# Side-chain swaps in a nanobody designed against Arabidopsis At4g08455

The target was the BTB/POZ domain-containing protein At4g08455 from Arabidopsis thaliana, and the binder was a 125-residue nanobody (VHH).

Target sequence: MRCISCREEYLPRNAGTCKECYVEAGETEEELKREIDDLKAKVAFLRLSSSLDHGTSSTSRSFTDVVLIASEDNAGSPPIPAHKSVLVSRSPVFKAMLENEMEESLSGTIKISDVSYDALRTFVYYLYTAEACLDEQMACDLLVMSEKYQVKHLKSYCERFLVTKLSPDNSLMTYAFAHQHNAKHVLDAALSQIVENMDKLTKREEYMELVEKDPRLIVEIYEAYLSKQVNTAAGGTSTSKTS

Starting nanobody: EVQLVESGGGLVQPGGSLRLSCAASGFTFSKYAMYWVRQAPGKGLEWVSEISSSGSYTKYPDSVKGRFTISRDNAKNTLYLQMNSLRPEDTAVYYCAAGSYKIRSWPTSEYFDYRGQGTLVTVSS

Predicted complex (target, then binder):
């Protein structure tokens, strides 16, 4: 019997992996666990969470130099104090806005329309910590914001979350959302799931709604379906698209 | 920078007509479903009309169905609302909005990706 890892022959009683490759995999796993722990400690050291603790009098010296304000129509939304240096380091859009003496740089106020206070607060928190508490709505809101402000790390994070929530029930609408917002990873995952379930999905109410609302997306789905059918006999290929 | 600029509001008598326009820039207009929403004094936002990205699908609530007609010109990046047989209860600030597709398993959001500053329509004798 041959080891599936190193292809060395071993006794038939050992399932697919020789003892030496099994031990080596275990040693590699322990090495990776130690590296993960070390990286976690480095992240904890580098995390700027203490810079966000503005709620006590002892934290009034946070040295914030800019405020972000959610939506002109949300009267009474509290301003979110922040540091220009953090915004600039995380977003090319904030870098351009704040370094080129635009109105926002001079006034120290950044107004962001059509976003809830909670979404904006979560977005700013992510710029400091690389963490966000997501549900499906928040992931969509932050994905839109991450595209607008070119925060690629957050966009990828939101996309991975949305992919984990993908199901046949939401795949058509997830495809439409991802297409609209240039969310390539979510787009590809949703498209793949649609193509694999084509016969079931074409009978759903959501399909008929999409045909009525945006038939161009339906054409793209069918083109992908036809392309996959041609490629299935050749052993399947990645359909990653580039613009 | 994304901009949605509404125009065409004003004072009109009951039974009259107005045509609202919304000029869009800074995003791919033809990829977005477009909406008209309104806010009457002291009230919340009310959905008034929806049009698909291609213009082939429109939808209205019963309160305006048959009286209002949404249309779009994707070549000019412009959204329109023709309002006929206007009533005093149609008095509101009207907003043009661009929205995301609703994802079935996610909560319905009343926030749009983009919304204009609004135009006031007053229906009064």
């Amino acid at each position: 019997m041959r080891c599936i890892s190193c292809r060395e022959e071993y006794l038939p009683r050992n399932a697919g992996t020789c003892k030496e490759c099994y031990v080596e995999a275990g040693e590699t796993e322990e090495e990776l666990k130690r590296e993960i722990d070390d990286l976690k400690a480095k992240v904890a050291f580098l995390r700027l969470s203490s810079s966000l603790d503005h709620g006590t009098s002892s934290t009034s010296r946070s040295f914030t130099d800019v405020v972000l304000i959610a939506s002109e129509d949300n009267a009474g939304s509290p301003p979110i104090p922040a540091h220009k240096s953090v915004l600039v380091s995380r977003s090319p859009v904030f870098k351009a806005m704040l370094e080129n003496e635009m109105e926002e740089s001079l006034s120290g106020t950044i107004k962001i329309s059509d976003v809830s206070y909670d979404a904006l607060r979560t977005f700013v928190y992510y710029l400091y910590t690389a963490e966000a508490c997501l549900d499906e709505q928040m992931a969509c809101d932050l994905l839109v914001m991450s595209e607008k402000y070119q925060v690629k790390h957050l966009k990828s994070y939101c996309e991975r979350f949305l992919v984990t929530k993908l199901s046949p029930d939401n795949s058509l609408m997830t495809y439409a959302f991802a297409h609209q917002h240039n969310a390539k990873h979510v787009l590809d995952a949703a498209l793949s799931q649609i193509v694999e379930n084509m016969d079931k999905l074409t009978k759903r109410e959501e399909y008929m709604e999409l045909v009525e609302k945006d038939p161009r997306l339906i054409v793209e789905i069918y083109e992908a379906y036809l392309s996959k059918q041609v490629n299935t006999a050749a052993g399947g290929t990645s359909t990653s698209k580039t613009s | 920078e994304v901009q949605l600029v509404e125009s065409g509001g004003g004072l009109v008598q009951p039974g009259g007509s107005l045509r609202l326009s919304c000029a869009a820039s800074g995003f791919t207009f033809s990829k977005y479903a477009m909406y008209w929403v309104r806010q009457a004094p002291g009230k919340g936002l009310e959905w008034v009309s929806e049009i698909s990205s291609s213009g082939s699908y429109t939808k209205y609530p019963d309160s305006v169905k048959g009286r209002f007609t949404i249309s779009r010109d994707n070549a000019k990046n412009t959204l329109y609302l023709q309002m006929n047989s206007l009533r005093p209860e149609d008095t509101a600030v009207y907003y043009c909005a661009a929205g995301s597709y609703k994802i079935r398993s996610w909560p319905t959001s009343e926030y749009f990706d983009y919304r204009g500053q609004g135009t006031l329509v007053t229906v009064s004798s």

The site lay mostly on helices of the target. It offered nonpolar side chains such as Cys140, Leu162, Met173, Phe177 and Leu217, polar ones such as Gln137, Gln180 and His181, and the charges of Asp141, Lys148 and Lys213. Target loops added Glu72, Asp114, Asn182 and Asp214.

Every structure and binding effect described here was computed rather than measured. Residues are numbered sequentially along each chain, not by an antibody scheme. Each variant was built on the best design so far, called the parent sequence, and compared with it. The first parent was the starting nanobody, which could not be placed on the target with confidence.

## 1. Ile103 to Val and Ser105 to Pro

The variant with Ile103 to Val and Ser105 to Pro, both in the binder's CDR3, was predicted to lose affinity for the target. Valine shortened a hydrophobic side chain, and proline restricted the backbone. Neither parent nor variant had a reliable pose, so contacts could not explain the loss. Both swaps were dropped.

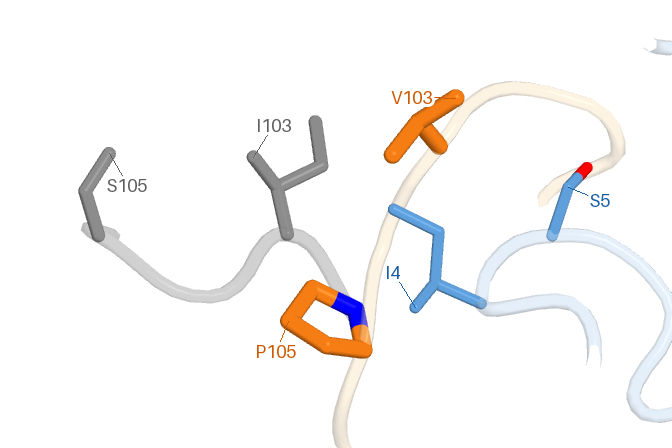
Ile103 to Val and Ser105 to Pro near target Ile4 and Ser5, with the old binder laid onto the new pose, old side chains in gray, new ones in orange and target residues in blue. These views use one predicted model apiece and draw its polar contacts as dashes; the description keeps to bonds found in a majority of the models.

## 2. Thr28 to Tyr, Ile103 to Val and Ser105 to Gly

Following Thr28 to Tyr in CDR1 and Ile103 to Val and Ser105 to Gly in CDR3, the binder's predicted affinity decreased relative to the parent sequence. Glycine loosens a backbone where proline stiffens it, yet this combination also left the placement uncertain. No single swap could be blamed, and none was kept.

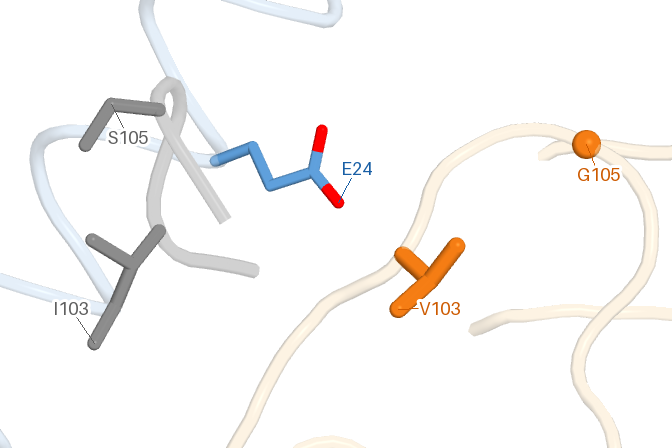
Ile103 to Val and Ser105 to Gly near target Glu24, with the old binder overlaid on the new pose.

## 3. Ser54 to Glu, Ile103 to Val and Ser105 to Gly

According to the prediction, the variant with Ser54 to Glu, Ile103 to Val and Ser105 to Gly bound worse than the parent sequence. With a negative charge in CDR2 beside the same CDR3 pair, there was still no dependable pose. All the variants so far shared Val103, but it never appeared alone, so its own effect remained unknown. The starting nanobody stayed the parent.

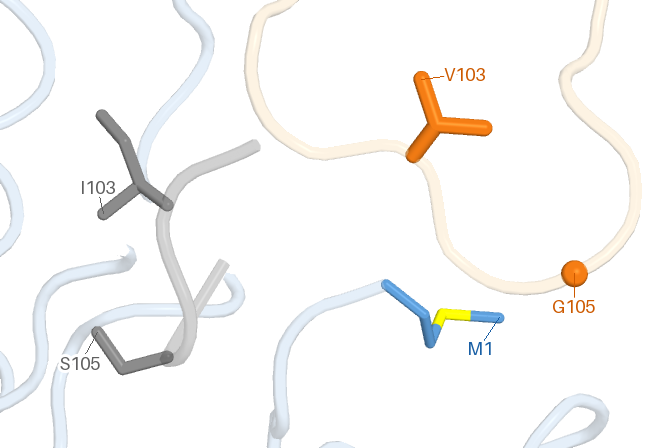
Ile103 to Val and Ser105 to Gly near target Met1, with the old binder overlaid on the new pose.

## 4. Lys31 to Leu and Phe112 to Lys

The variant with Lys31 to Leu and Phe112 to Lys was predicted to lose affinity. The binder's CDR1 gave up a positive charge, while CDR3 acquired one in place of an aromatic ring. The modelled complex was again too uncertain to interpret, and the swaps were discarded.

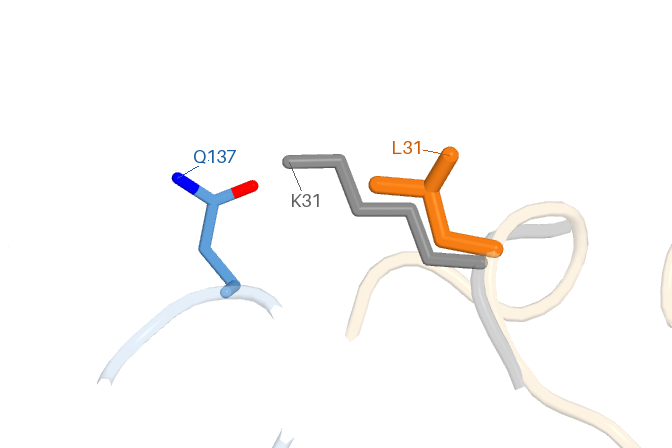
Lys31 to Leu near target Gln137, with the old binder overlaid on the new pose.

## 5. Lys102 to Arg and Arg104 to Phe

After Lys102 to Arg and Arg104 to Phe in CDR3, predicted affinity increased over the parent sequence. The binder now had a credible pose, with Phe104 resting against target Glu136, Cys140 and Leu162, while Arg102 only grazed target Gln137 and Met173.

A phenyl ring suits cysteine and leucine neighbours better than a charged arginine does, which made Phe104 the likelier contributor, although the swaps were not separated. Both were carried forward.

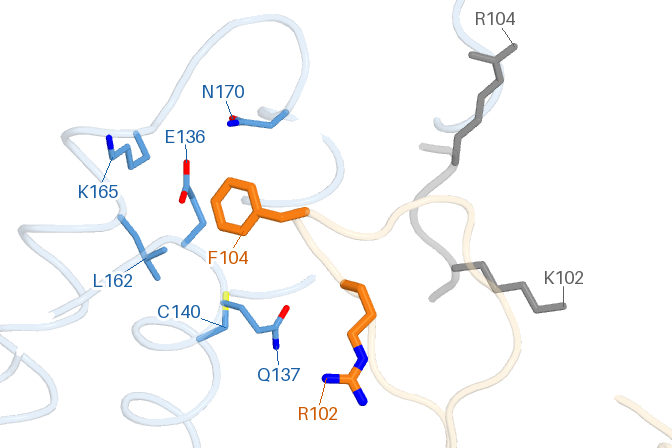
Arg104 to Phe and Lys102 to Arg with target Glu136, Gln137, Cys140 and Leu162, the old binder overlaid on the new pose.

## 6. Ser53 to Gln

According to the prediction, the Ser53 to Gln variant bound better than the parent sequence. The CDR2 serine had hydrogen-bonded to target Asp214, whereas the longer glutamine lay against that residue without the bond. Elsewhere, binder Tyr32 came to rest on target His181, and binder Tyr101 on target Asp214.

This gain belonged to a single swap, perhaps because closer packing outweighed the lost hydrogen bond. Gln53 joined the parent sequence.

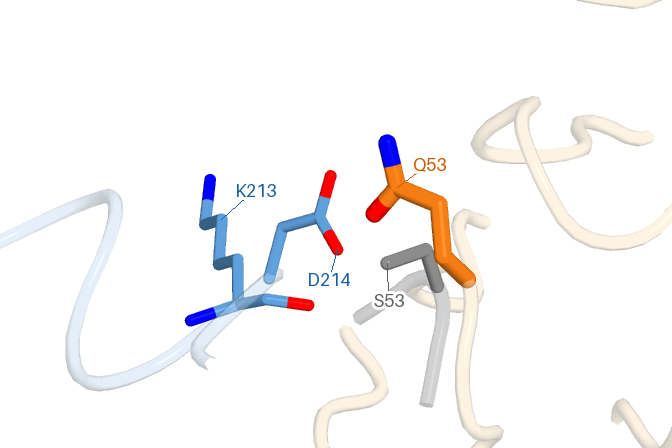
Ser53 to Gln beside target Lys213 and Asp214.

## 7. Phe27 to Tyr, Ser54 to Asp and Ile103 to Pro

The variant with Phe27 to Tyr, Ser54 to Asp and Ile103 to Pro was predicted to keep about the parent's affinity. Binder position 27, in CDR1, had no lasting contact either way, and Asp54 merely brushed target Pro215. Pro103 retained the isoleucine's contacts with target Cys140, Thr174 and Phe177, but exchanged Leu162 and Asn170 for Met173.

Binder Arg102 reached target Cys140, and binder Tyr32 and Gln53 formed hydrogen bonds to target His181 and Asp214, respectively. However, Tyr32 lost its packing, and the bonds from binder Lys31 to target Gln180 and binder Ser100 to target His181 disappeared. These changes may have cancelled out. The parent was retained.

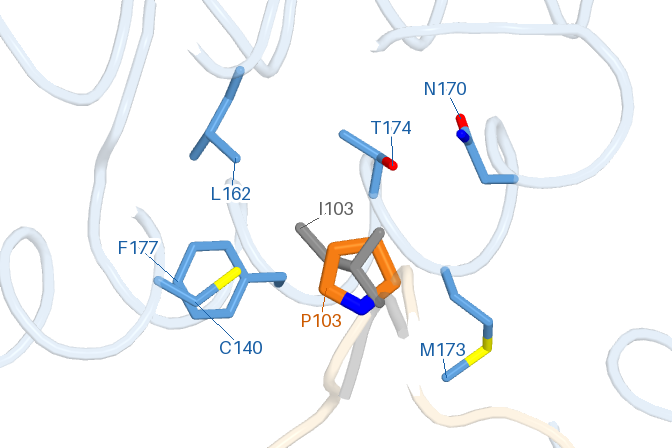
Ile103 to Pro among target Cys140, Leu162, Asn170, Met173, Thr174 and Phe177.

## 8. Trp106 to Lys and Glu110 to Gln

Following Trp106 to Lys and Glu110 to Gln, predicted affinity stayed near that of the parent sequence. Neither CDR3 position engaged the target consistently before or after, which probably explained why removing a large ring mattered so little. Binder Glu1 picked up target Val93 and Gln150, while binder Ile103 left target Leu162 and binder Arg115 lost its salt bridge to target Asp114. The swaps were not adopted.

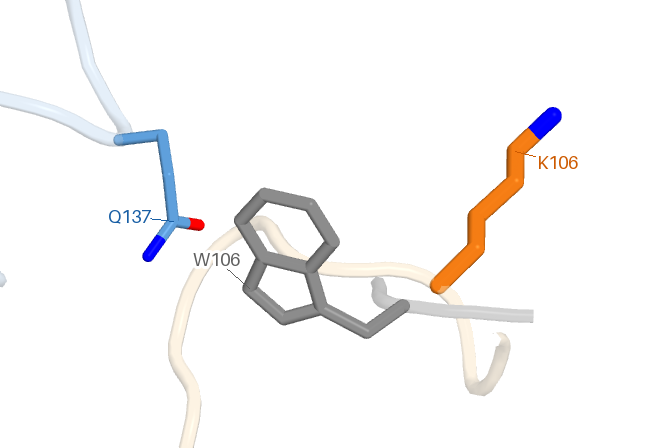
Trp106 to Lys with target Gln137.

## 9. Ile103 to Pro, Trp106 to Ser and Ser109 to Lys

According to the prediction, the CDR3 variant with Ile103 to Pro, Trp106 to Ser and Ser109 to Lys bound better than the parent sequence. Pro103 again sat against target Cys140, Met173, Thr174 and Phe177, while binder positions 106 and 109 made no persistent contact. Binder Arg102 lay along target Cys140 and formed a salt bridge with Asp141, and binder Gln53 hydrogen-bonded to target Asp214. Binder Tyr32 and Ser100 lost contacts with target His181.

Proline may have shaped the loop to present Arg102 to the acid. It had brought neither that bridge nor a gain in variant 7, however, so the accompanying swaps probably mattered. All three were carried forward.

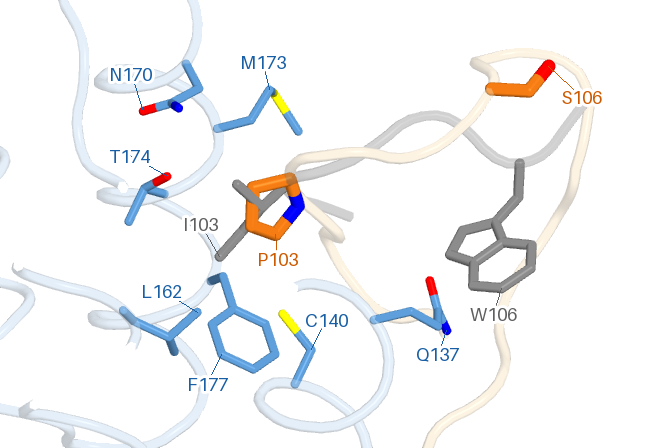
Ile103 to Pro and Trp106 to Ser with target Gln137, Cys140, Met173, Thr174 and Phe177.

## 10. Gly26 to Arg and Ser54 to Asp

The variant with Gly26 to Arg in CDR1 and Ser54 to Asp in CDR2 was expected to keep roughly the parent's affinity. Neither new charge found a stable partner. Binder Gln3 gained a hydrogen bond to target Lys148, but binder Glu1 approached the like charge of target Glu104, and some packing against target His179, His181 and Asp114 was lost. The parent stood.

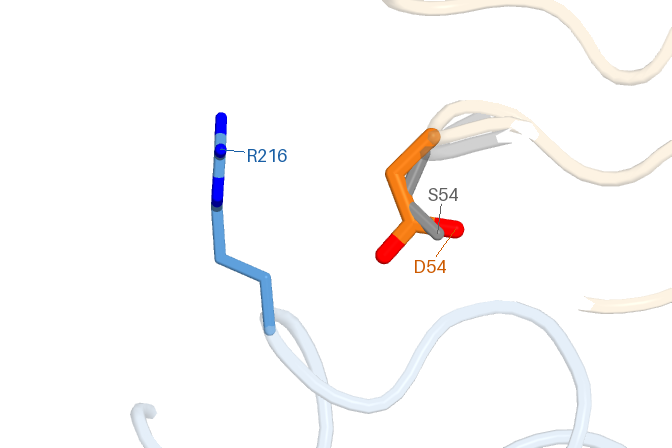
Ser54 to Asp with target Arg216.

## 11. Gly26 to Arg, Ser54 to Asp and Pro107 to Gly

With Gly26 to Arg, Ser54 to Asp and the CDR3 swap Pro107 to Gly, computed affinity was maintained at about the parent's level. None of these positions held on to the target. The backbone of binder Asp113 bonded to target Lys148, and the binder's framework reached target Met102 and Asn74, while packing against target His179 and Asp114 fell away. The variant was set aside.

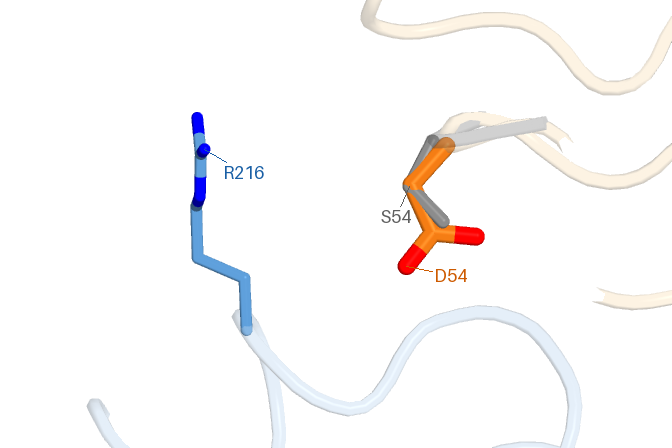
Ser54 to Asp shown alongside target Arg216.

## 12. Lys31 to Thr and Phe104 to Glu

According to the prediction, the variant with Lys31 to Thr and Phe104 to Glu bound far worse than the parent sequence. It no longer had a trustworthy pose. In the parent, binder Lys31 had hydrogen-bonded to target Asn182 and the backbone of His179, and binder Phe104 had nestled among target Glu136, Cys140, Leu162 and Asn170.

Glutamate would put a negative charge on a partly nonpolar patch beside target Glu136, and threonine was probably too short to replace lysine's bonds. Either or both could have caused the loss, and neither was kept.

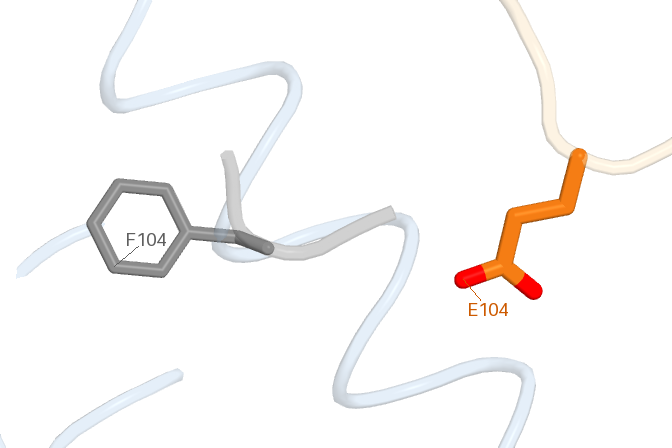
Phe104 to Glu, with the old binder overlaid on the new pose and no target residue close enough to draw.

## 13. Ser105 to Pro, Pro107 to Gly and Glu110 to Gln

The CDR3 variant with Ser105 to Pro, Pro107 to Gly and Glu110 to Gln was predicted to keep about the parent's affinity. Binder position 105 skimmed target Gln137 as either residue, and the other two had no regular partner. New hydrogen bonds to target Lys213, His181 and Gln137 were perhaps offset as binder Asp113 lost its packing with target His181 and binder Arg115 released target Asp114. The parent was unchanged.

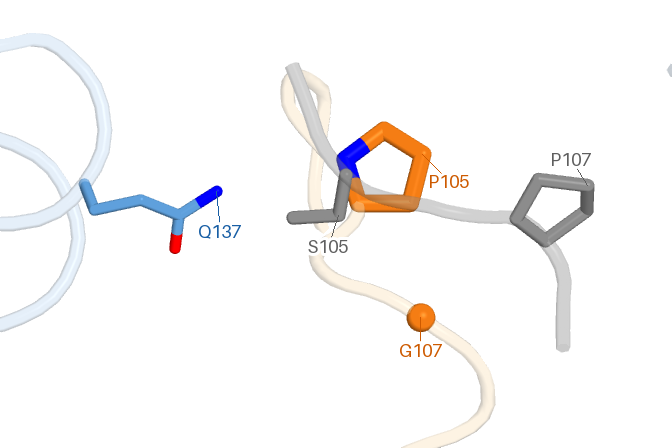
Ser105 to Pro and Pro107 to Gly with target Gln137.

## 14. Gly26 to Arg, Pro107 to Gly and Glu110 to Gln

Following Gly26 to Arg, Pro107 to Gly and Glu110 to Gln, predicted affinity increased relative to the parent sequence. None of the swapped residues made sustained contact. Binder Asp113 gained the backbone bond to target Lys148 and binder Arg115 lost packing with target Asp114, but both changes had occurred without benefit in variant 11.

The contacts therefore did not explain the gain. Each swap had appeared in a neutral variant, which suggested that the combination mattered. All three entered the parent sequence.

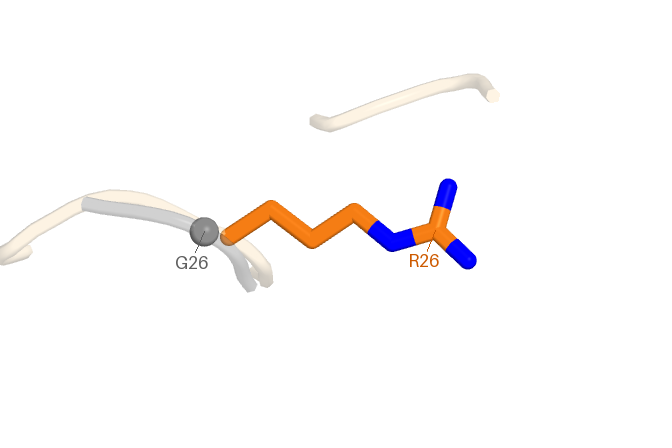
Gly26 to Arg, with no target residue close enough to draw.

## 15. Arg102 to Tyr

According to the prediction, the Arg102 to Tyr variant bound worse than the parent sequence. The CDR3 tyrosine preserved contact with target Cys140 and Phe177 and added Gln137, but offered Asp141 a neutral hydrogen bond in place of a salt bridge. Binder Tyr101 also lost its packing with target Asp214, while binder Arg115 gained a salt bridge to target Glu72.

This isolated swap suggested that a positive charge facing target Asp141 was worth more than added aromatic contact. Arg102 stayed.

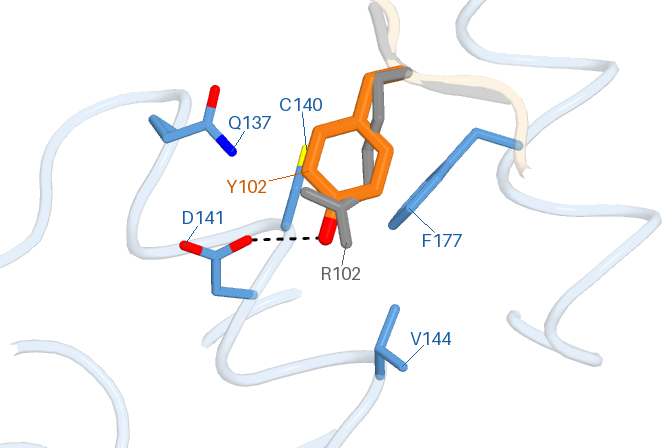
Arg102 to Tyr among target Gln137, Cys140, Asp141, Val144 and Phe177.

## The resulting design and the target's preferences

Variant 14 was the best design, combining the swaps of variants 5, 6, 9 and 14. It had a confidently modelled interface and was predicted to bind far better than the starting nanobody.

Final nanobody: EVQLVESGGGLVQPGGSLRLSCAASRFTFSKYAMYWVRQAPGKGLEWVSEISQSGSYTKYPDSVKGRFTISRDNAKNTLYLQMNSLRPEDTAVYYCAAGSYRPFSSGTKQYFDYRGQGTLVTVSS

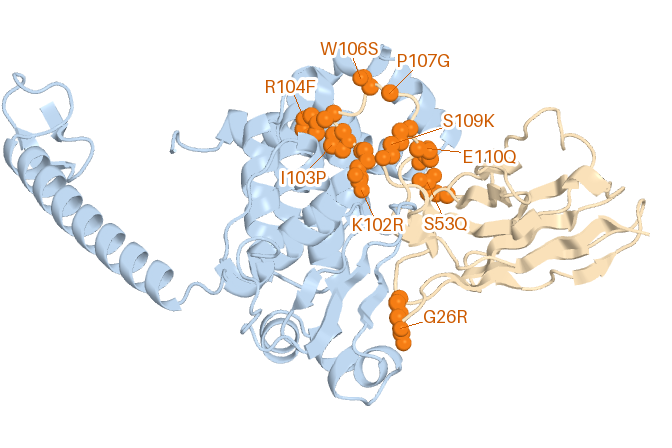
The whole final complex, with the target in pale blue, the binder in pale orange and side chains that differ from the start as orange spheres.

The predictions favored an interface centred on binder positions 101 to 104. Tyr101, never swapped, lay among target Met173, Ala176, Phe177, Leu210 and Leu217 and hydrogen-bonded to Asp214, a setting suited to a ring with a polar tip. Position 102 favored a long, positive side chain facing target Asp141. Position 103 accommodated nonpolar proline or isoleucine against target Phe177, and position 104 fared best with a hydrophobic ring against target Cys140 and Leu162.

Polar contacts surrounded this core. Binder Lys31 bonded to target His179, Gln180 and Asn182, binder Asp113 to target Lys148 and His181, and binder Gln53, preferred over serine, to target Asp214. In the final model, binder Glu50, Lys109 and Arg115 formed salt bridges with target Lys213, Glu72 and Asp114, respectively, though the Lys109 bridge had not been evident when that swap was introduced.

The predictions argued against trading the charge of binder Arg102 for tyrosine and, most strongly, against making position 104 acidic while shortening Lys31. They favored keeping the core and its polar rim intact, with variation directed to tolerant binder positions such as 26, 106, 107 and 110.